# Changing a nanobody against a CYTH domain protein

Our target is a CYTH domain-containing protein from Alphaproteobacteria.

Target sequence: MKTAKEEKPAEGSATRGARVEIERRFLVRDGAVPTRLPGEFIRQGYLVTKRFVTVRVRRVGERAFLTIKGKRRGGARPEFEYEIRPEEADTMLQDLCPHPLIEKKRVTVEHGGMLWHVDVYGGAHAGLVIAECELDSPDQVIELPDWVGIEITGDPRFRNSRLGRLT

Starting nanobody, numbered sequentially along the chain: QVQLQESGGGLVQAGGSLRLSCAASGRIDSNYPMGWYRQAPGKERELVATILPSGITNYADSVRGRFTIARDNAKNTVYLQMNSLNPEDTAVYYCNARVIDIYSPDDIDYWGQGTQVTVSS

Every structure here, and every gain, loss or tie in binding, is a computational estimate rather than a measurement.

## Y103T

The predicted effect of Y103T on binding was detrimental. In the binder's CDR3, Y103 had rested against target F41 and hydrogen-bonded to target E103. With threonine, no reliable pose emerged, perhaps because it offers neither the ring nor the reach. We kept the starting design.

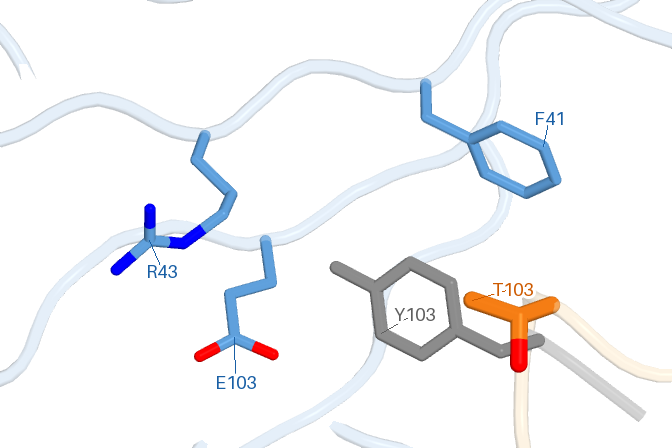
Y103T near target F41, R43 and E103, with the old side chain gray, the new one orange and the target's residues blue. Dashes in these pictures mark polar contacts in a single prediction; the description keeps to bonds found in a majority of the models.

## N58L

With N58L, the binder was predicted to grip the target far better. In CDR2, asparagine had only grazed target D30, whereas leucine settled against target L27 and F158, presumably suiting that hydrophobic patch. Elsewhere, binder Y37 reached target D30, and binder P53 and S54 engaged target A124, S54 through a backbone hydrogen bond. This became the best design so far.

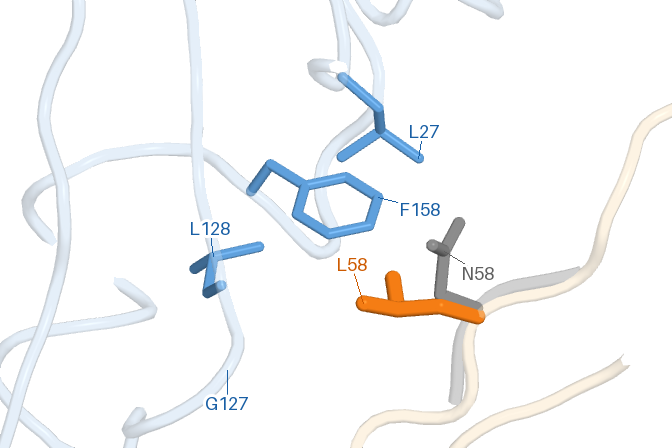
N58L near target L27 and F158, with the old binder laid onto the new pose.

## L58F

Binding-wise, the L58F mutant was predicted to be impaired. Phenylalanine kept target L27 but lost F158, and binder framework residues Y37 and L47 let go of target D30. So being hydrophobic was apparently not enough, and shape mattered too. Leucine stayed.

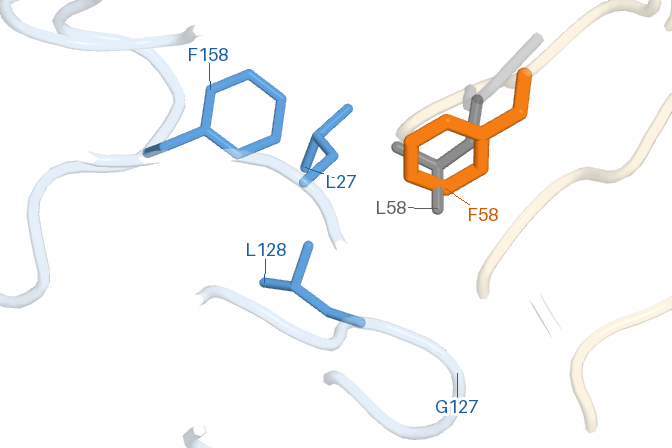
L58F near target L27, G127, L128 and F158.

## P105D

The computed effect of P105D was strongly detrimental, and we kept proline. This CDR3 residue had only brushed target R36. You might expect aspartate to pair with that arginine, but the mutant had no dependable pose. So faint an original contact doesn't explain so large a loss.

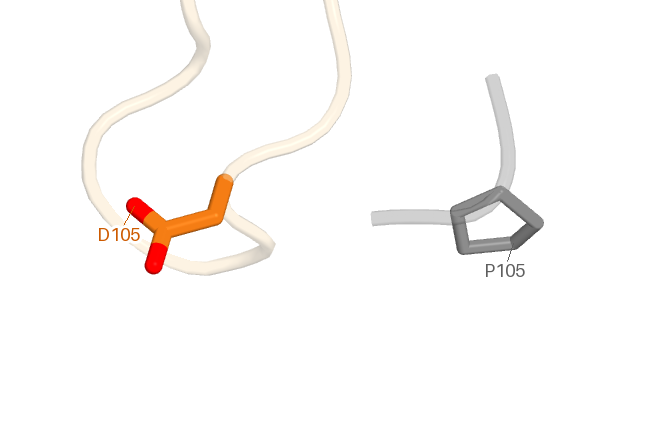
P105D, with the mutant laid onto the earlier design's pose and no target residue close enough to draw.

## L52I

With L52I, the modelled grip got better. In CDR2, leucine had touched target G127 and L128, while isoleucine lay along H125, A126 and G127. Branching closer to the backbone probably fitted this target loop more closely. We carried the change forward.

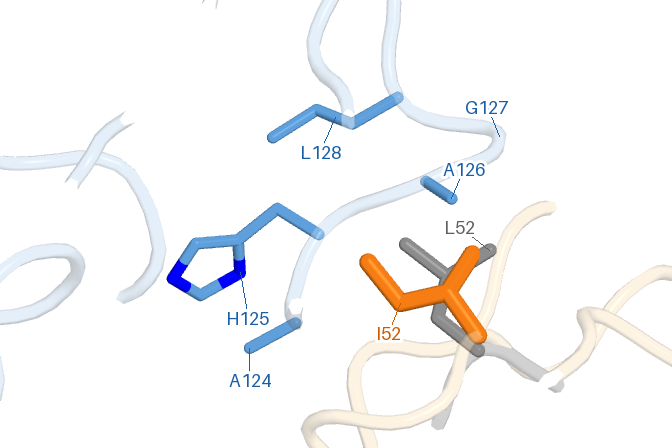
L52I beside the target loop from A124 to L128.

## R98L

For R98L, predicted binding was badly impaired. The CDR3 arginine had formed a salt bridge with target D30, and leucine found no lasting partner. Binder L58 also lost target F158. Either loss may have contributed, and new contacts with target G127 and L166 did not compensate. Arginine stayed.

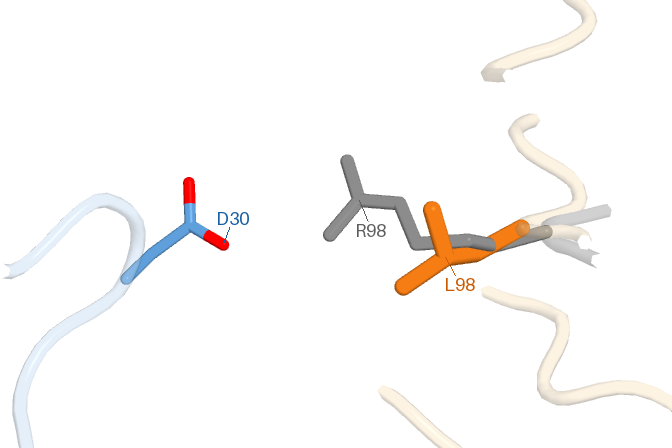
R98L near target D30.

## P33F, P53V and S54L

Together, P33F, P53V and S54L had a strongly detrimental effect on predicted binding. Binder P33, in CDR1, had touched target A126, while P53 and S54, in CDR2, had held target A124 and H125. The mutant had no trustworthy pose. Larger side chains may have crowded that loop, but we can't single out one change, and none was kept.

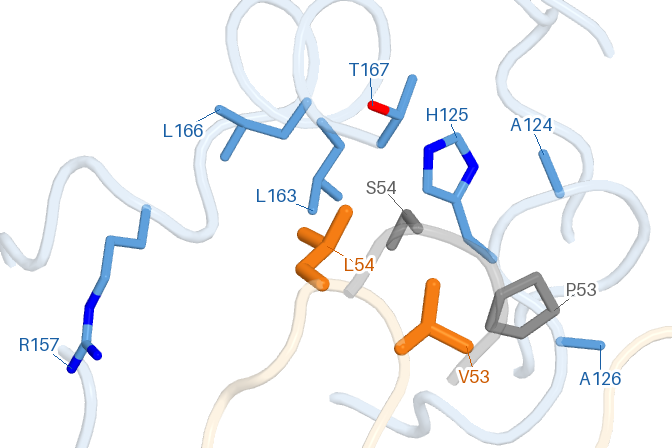
S54L and P53V near target A124, H125, A126 and L166.

## I102W

With I102W, the binder was expected to grip far worse. The CDR3 isoleucine had sat against target strand residues E103, K104 and V120. Tryptophan spread onto target F41, K105, Y121 and G122, but lost V120, and binder Y103 lost F41. The big ring may have displaced its neighbour, so its wider reach brought no benefit. We kept isoleucine.

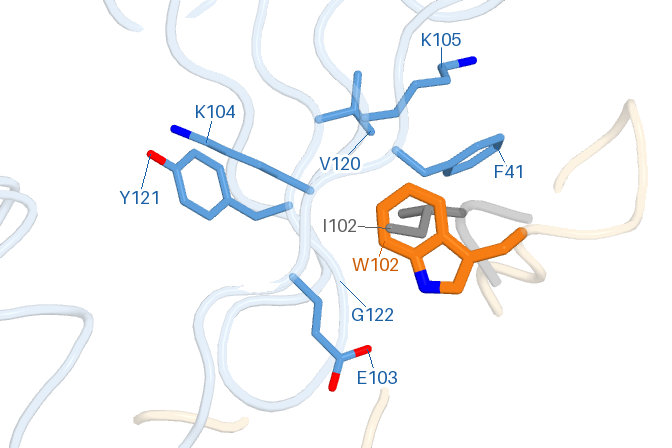
I102W among target F41, E103, K104, K105 and V120.

## P33N, L58N and I100E

The mutant combining P33N, L58N and I100E was severely impaired in predicted binding, and we dropped it. Binder P33 and CDR3's I100 had both touched target A126, and L58 had covered target L27 and F158. With polar residues at these nonpolar contacts, no convincing pose appeared. Undoing N58L probably hurt, though the changes weren't separated here.

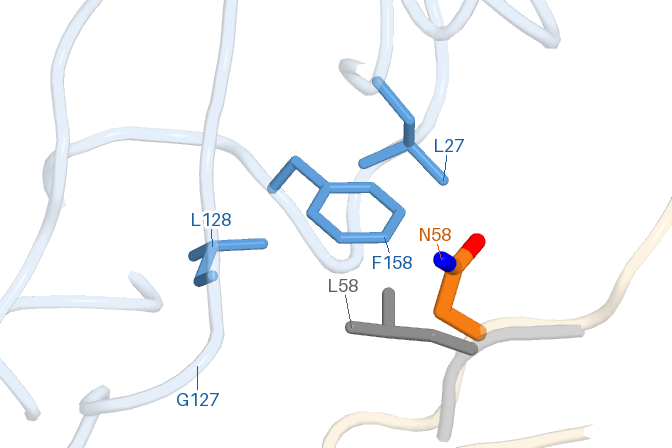
L58N near target L27 and F158, with the mutant laid onto the earlier design's pose.

## P105G, D106S and D109N

The joint effect of P105G, D106S and D109N was predicted to be favorable. None of these CDR3 positions had held a stable contact in the best design so far. Now G105 grazed target T35 and R36, S106 grazed T35, and N109 remained free.

Elsewhere, binder I56 gained target L166, I102 gained target G122, and Y103 hydrogen-bonded to target E103, although R98's salt bridge disappeared. A more flexible, less acidic loop may have settled better, but no single change gets the credit. All were carried forward.

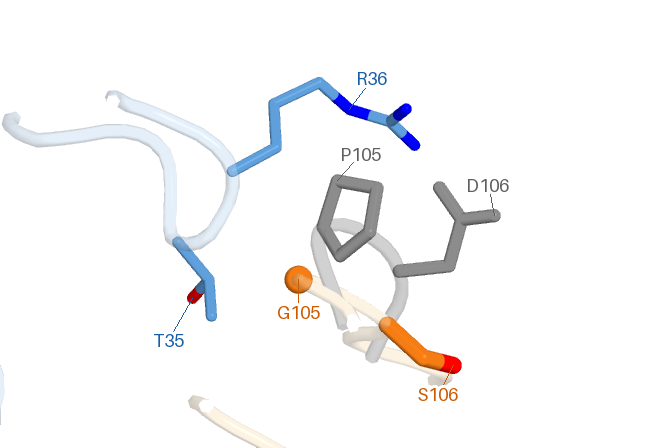
P105G and D106S near target T35 and R36.

## I100Y

With I100Y, the predicted grip was worse. Isoleucine had touched target A126, whereas tyrosine met V120 instead, and binder D107 lost its hydrogen bond to target T35. The larger ring may have nudged CDR3 out of place. Isoleucine stayed.

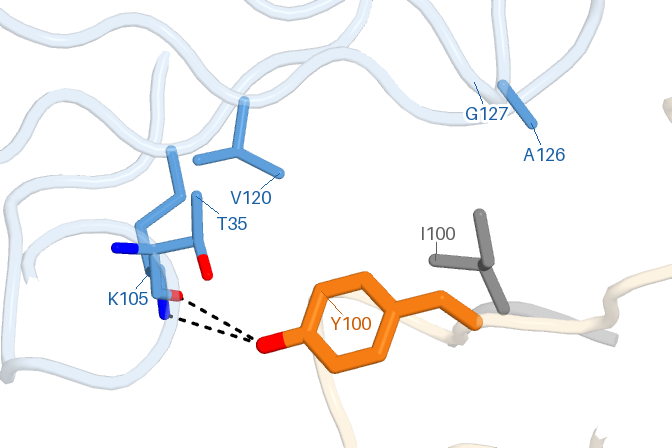
I100Y near target T35, V120 and A126.

## I56G

In the modelling, binding of the I56G mutant was impaired. This CDR2 isoleucine had leaned on target F158 and L166, and glycine, with no side chain, left that hydrophobic surface uncovered. Binder I52 and S54 also lost contacts with target A126 and H125, suggesting that I56 supported its neighbours. We kept it.

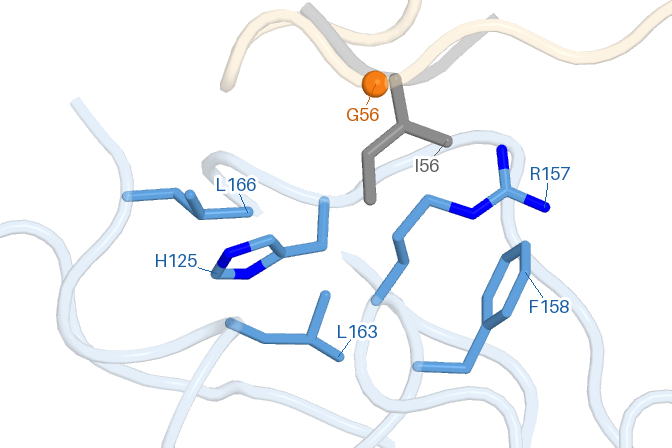
I56G near target H125, F158 and L166.

## S54W

The predicted effect of S54W was strongly detrimental. Serine had hydrogen-bonded to the backbone of target A124 and to H125. Tryptophan kept H125 and reached target L128 and L163, but lost A124. The pose shifted, and binder Y37 and L47 left target D30. The ring was probably too bulky here, and serine stayed.

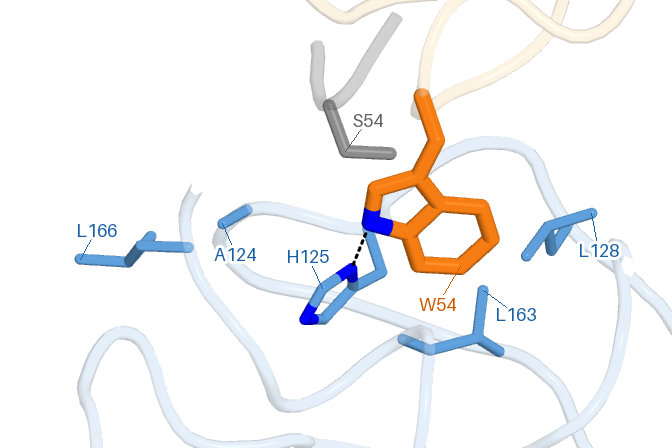
S54W near target A124, H125, L128 and L163.

## S54N

With S54N, the binder was predicted to grip about the same. Asparagine preserved the backbone-to-backbone bond with target A124 and touched H125 and L166, while giving up serine's other hydrogen bonds. Keeping that backbone pairing may be why it was tolerated. The best design so far retained serine.

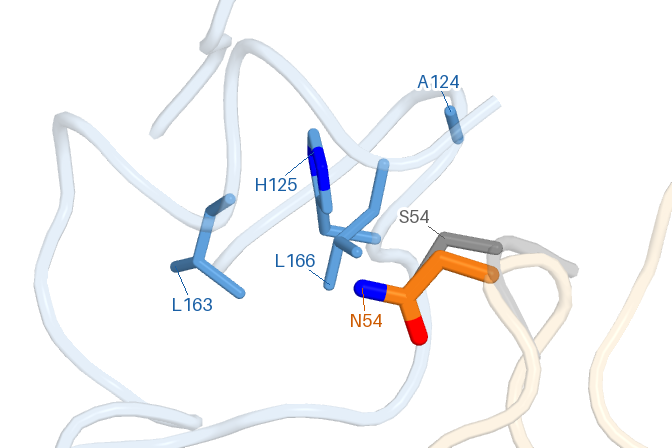
S54N near target A124, H125 and L166.

## I102V, Y103R and D107S

Computed binding was heavily impaired for the mutant with I102V, Y103R and D107S, all in CDR3. Valine lost target V120, Y121 and a backbone hydrogen bond to K105. Arginine kept target F41 but not the hydrogen bond to E103, and serine let go of target T35. Any of these could have mattered, and we kept none of the changes.

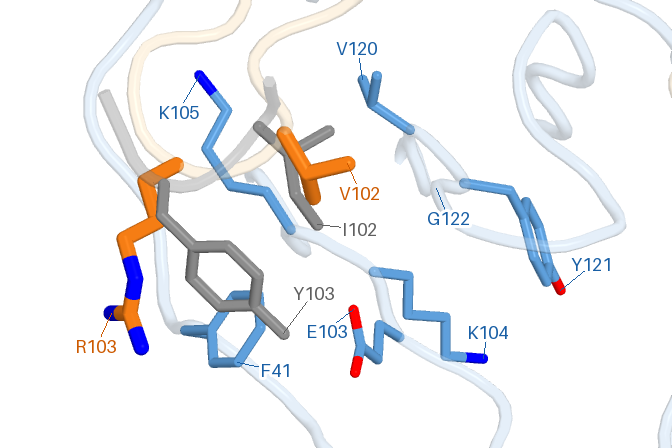
I102V and Y103R near target F41, E103, K105 and V120.

## D107H

The modelled effect of D107H was detrimental. Histidine still touched target T35 but lost aspartate's hydrogen bond to it, a plausible reason for the decline. Binder R98 regained its salt bridge with target D30, yet that was not enough. Aspartate stayed.

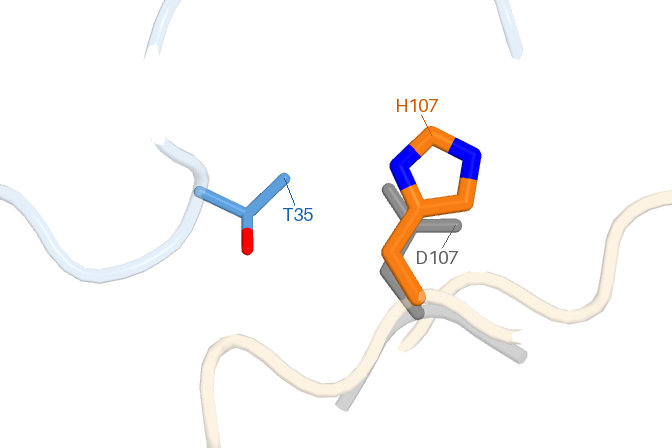
D107H beside target T35.

## S30D

With S30D, the expected grip was about the same. Neither serine nor aspartate at this binder CDR1 position made a persistent contact, so the added charge probably had little to act on. We left serine in place.

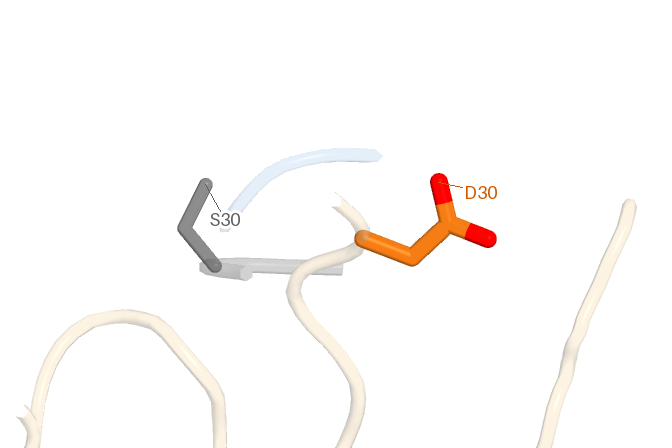
S30D, with the old binder laid onto the new pose and no target residue close enough to draw.

## P33N, P53T and L58Q

With P33N, P53T and L58Q together, predicted binding was greatly impaired. The prolines had rested against target A126 and A124, but asparagine only skimmed G127, and threonine A124. Glutamine kept target L27 and lost F158. Polar side chains seemed a poor match for these surfaces, though we can't divide the blame. None was kept.

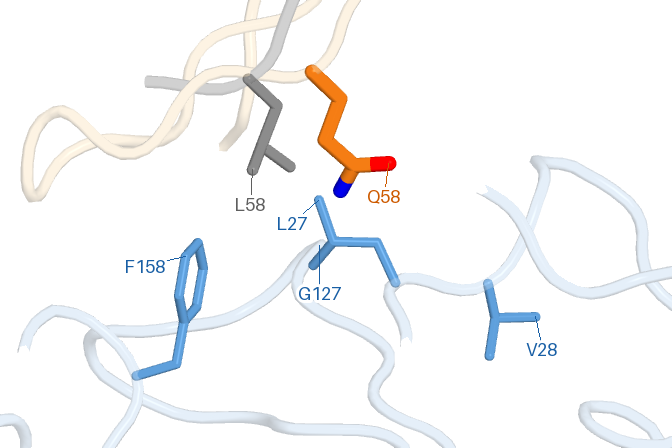
L58Q near target L27, G127 and F158.

## The best design overall

The best design carried L52I, N58L, P105G, D106S and D109N. It was predicted to bind far better than the start, with a confidently modelled interface.

Its sequence: QVQLQESGGGLVQAGGSLRLSCAASGRIDSNYPMGWYRQAPGKERELVATIIPSGITLYADSVRGRFTIARDNAKNTVYLQMNSLNPEDTAVYYCNARVIDIYSGSDINYWGQGTQVTVSS

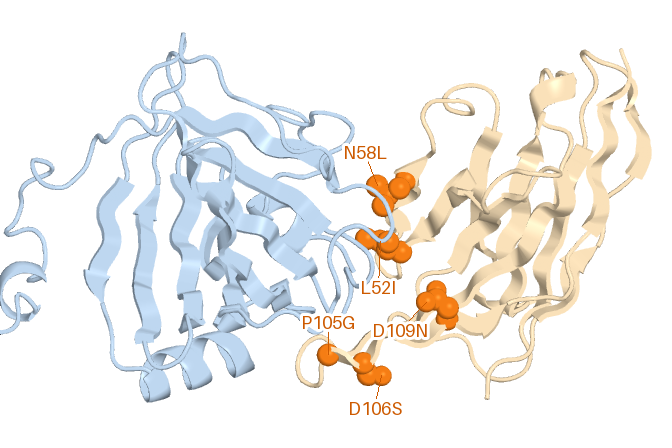
The whole final complex, with the target pale blue, the binder pale orange and the side chains that differ from the start as orange spheres.

## What this target wants from a binder

So what did the predictions favor? First, aliphatic side chains in CDR2: binder L58 against target L27 and F158, and I56 against F158 and L166. Second, a close fit to the target's A124–G127 loop, with binder I52, P33, P53 and I100 lying along it and a small polar residue at 54, serine or asparagine, pairing with its backbone.

In CDR3, they favored I102 against the target's strands, Y103 spanning target F41 and E103, and D107 hydrogen-bonding to target T35. Binder G105, S106 and N109 helped as a group. Arginine was preferred to leucine at binder position 98, even though its salt bridge was absent from the best design, where framework Y37 and L47 met target D30.

The predictions argued against larger aromatics at binder positions 54, 58, 100 and 102, against trimming I56 or Y103, and against aspartate at 105. Combinations that put polar residues on the nonpolar contacts also fared badly. Throughout, a well-fitting side chain seemed to matter more than a far-reaching one.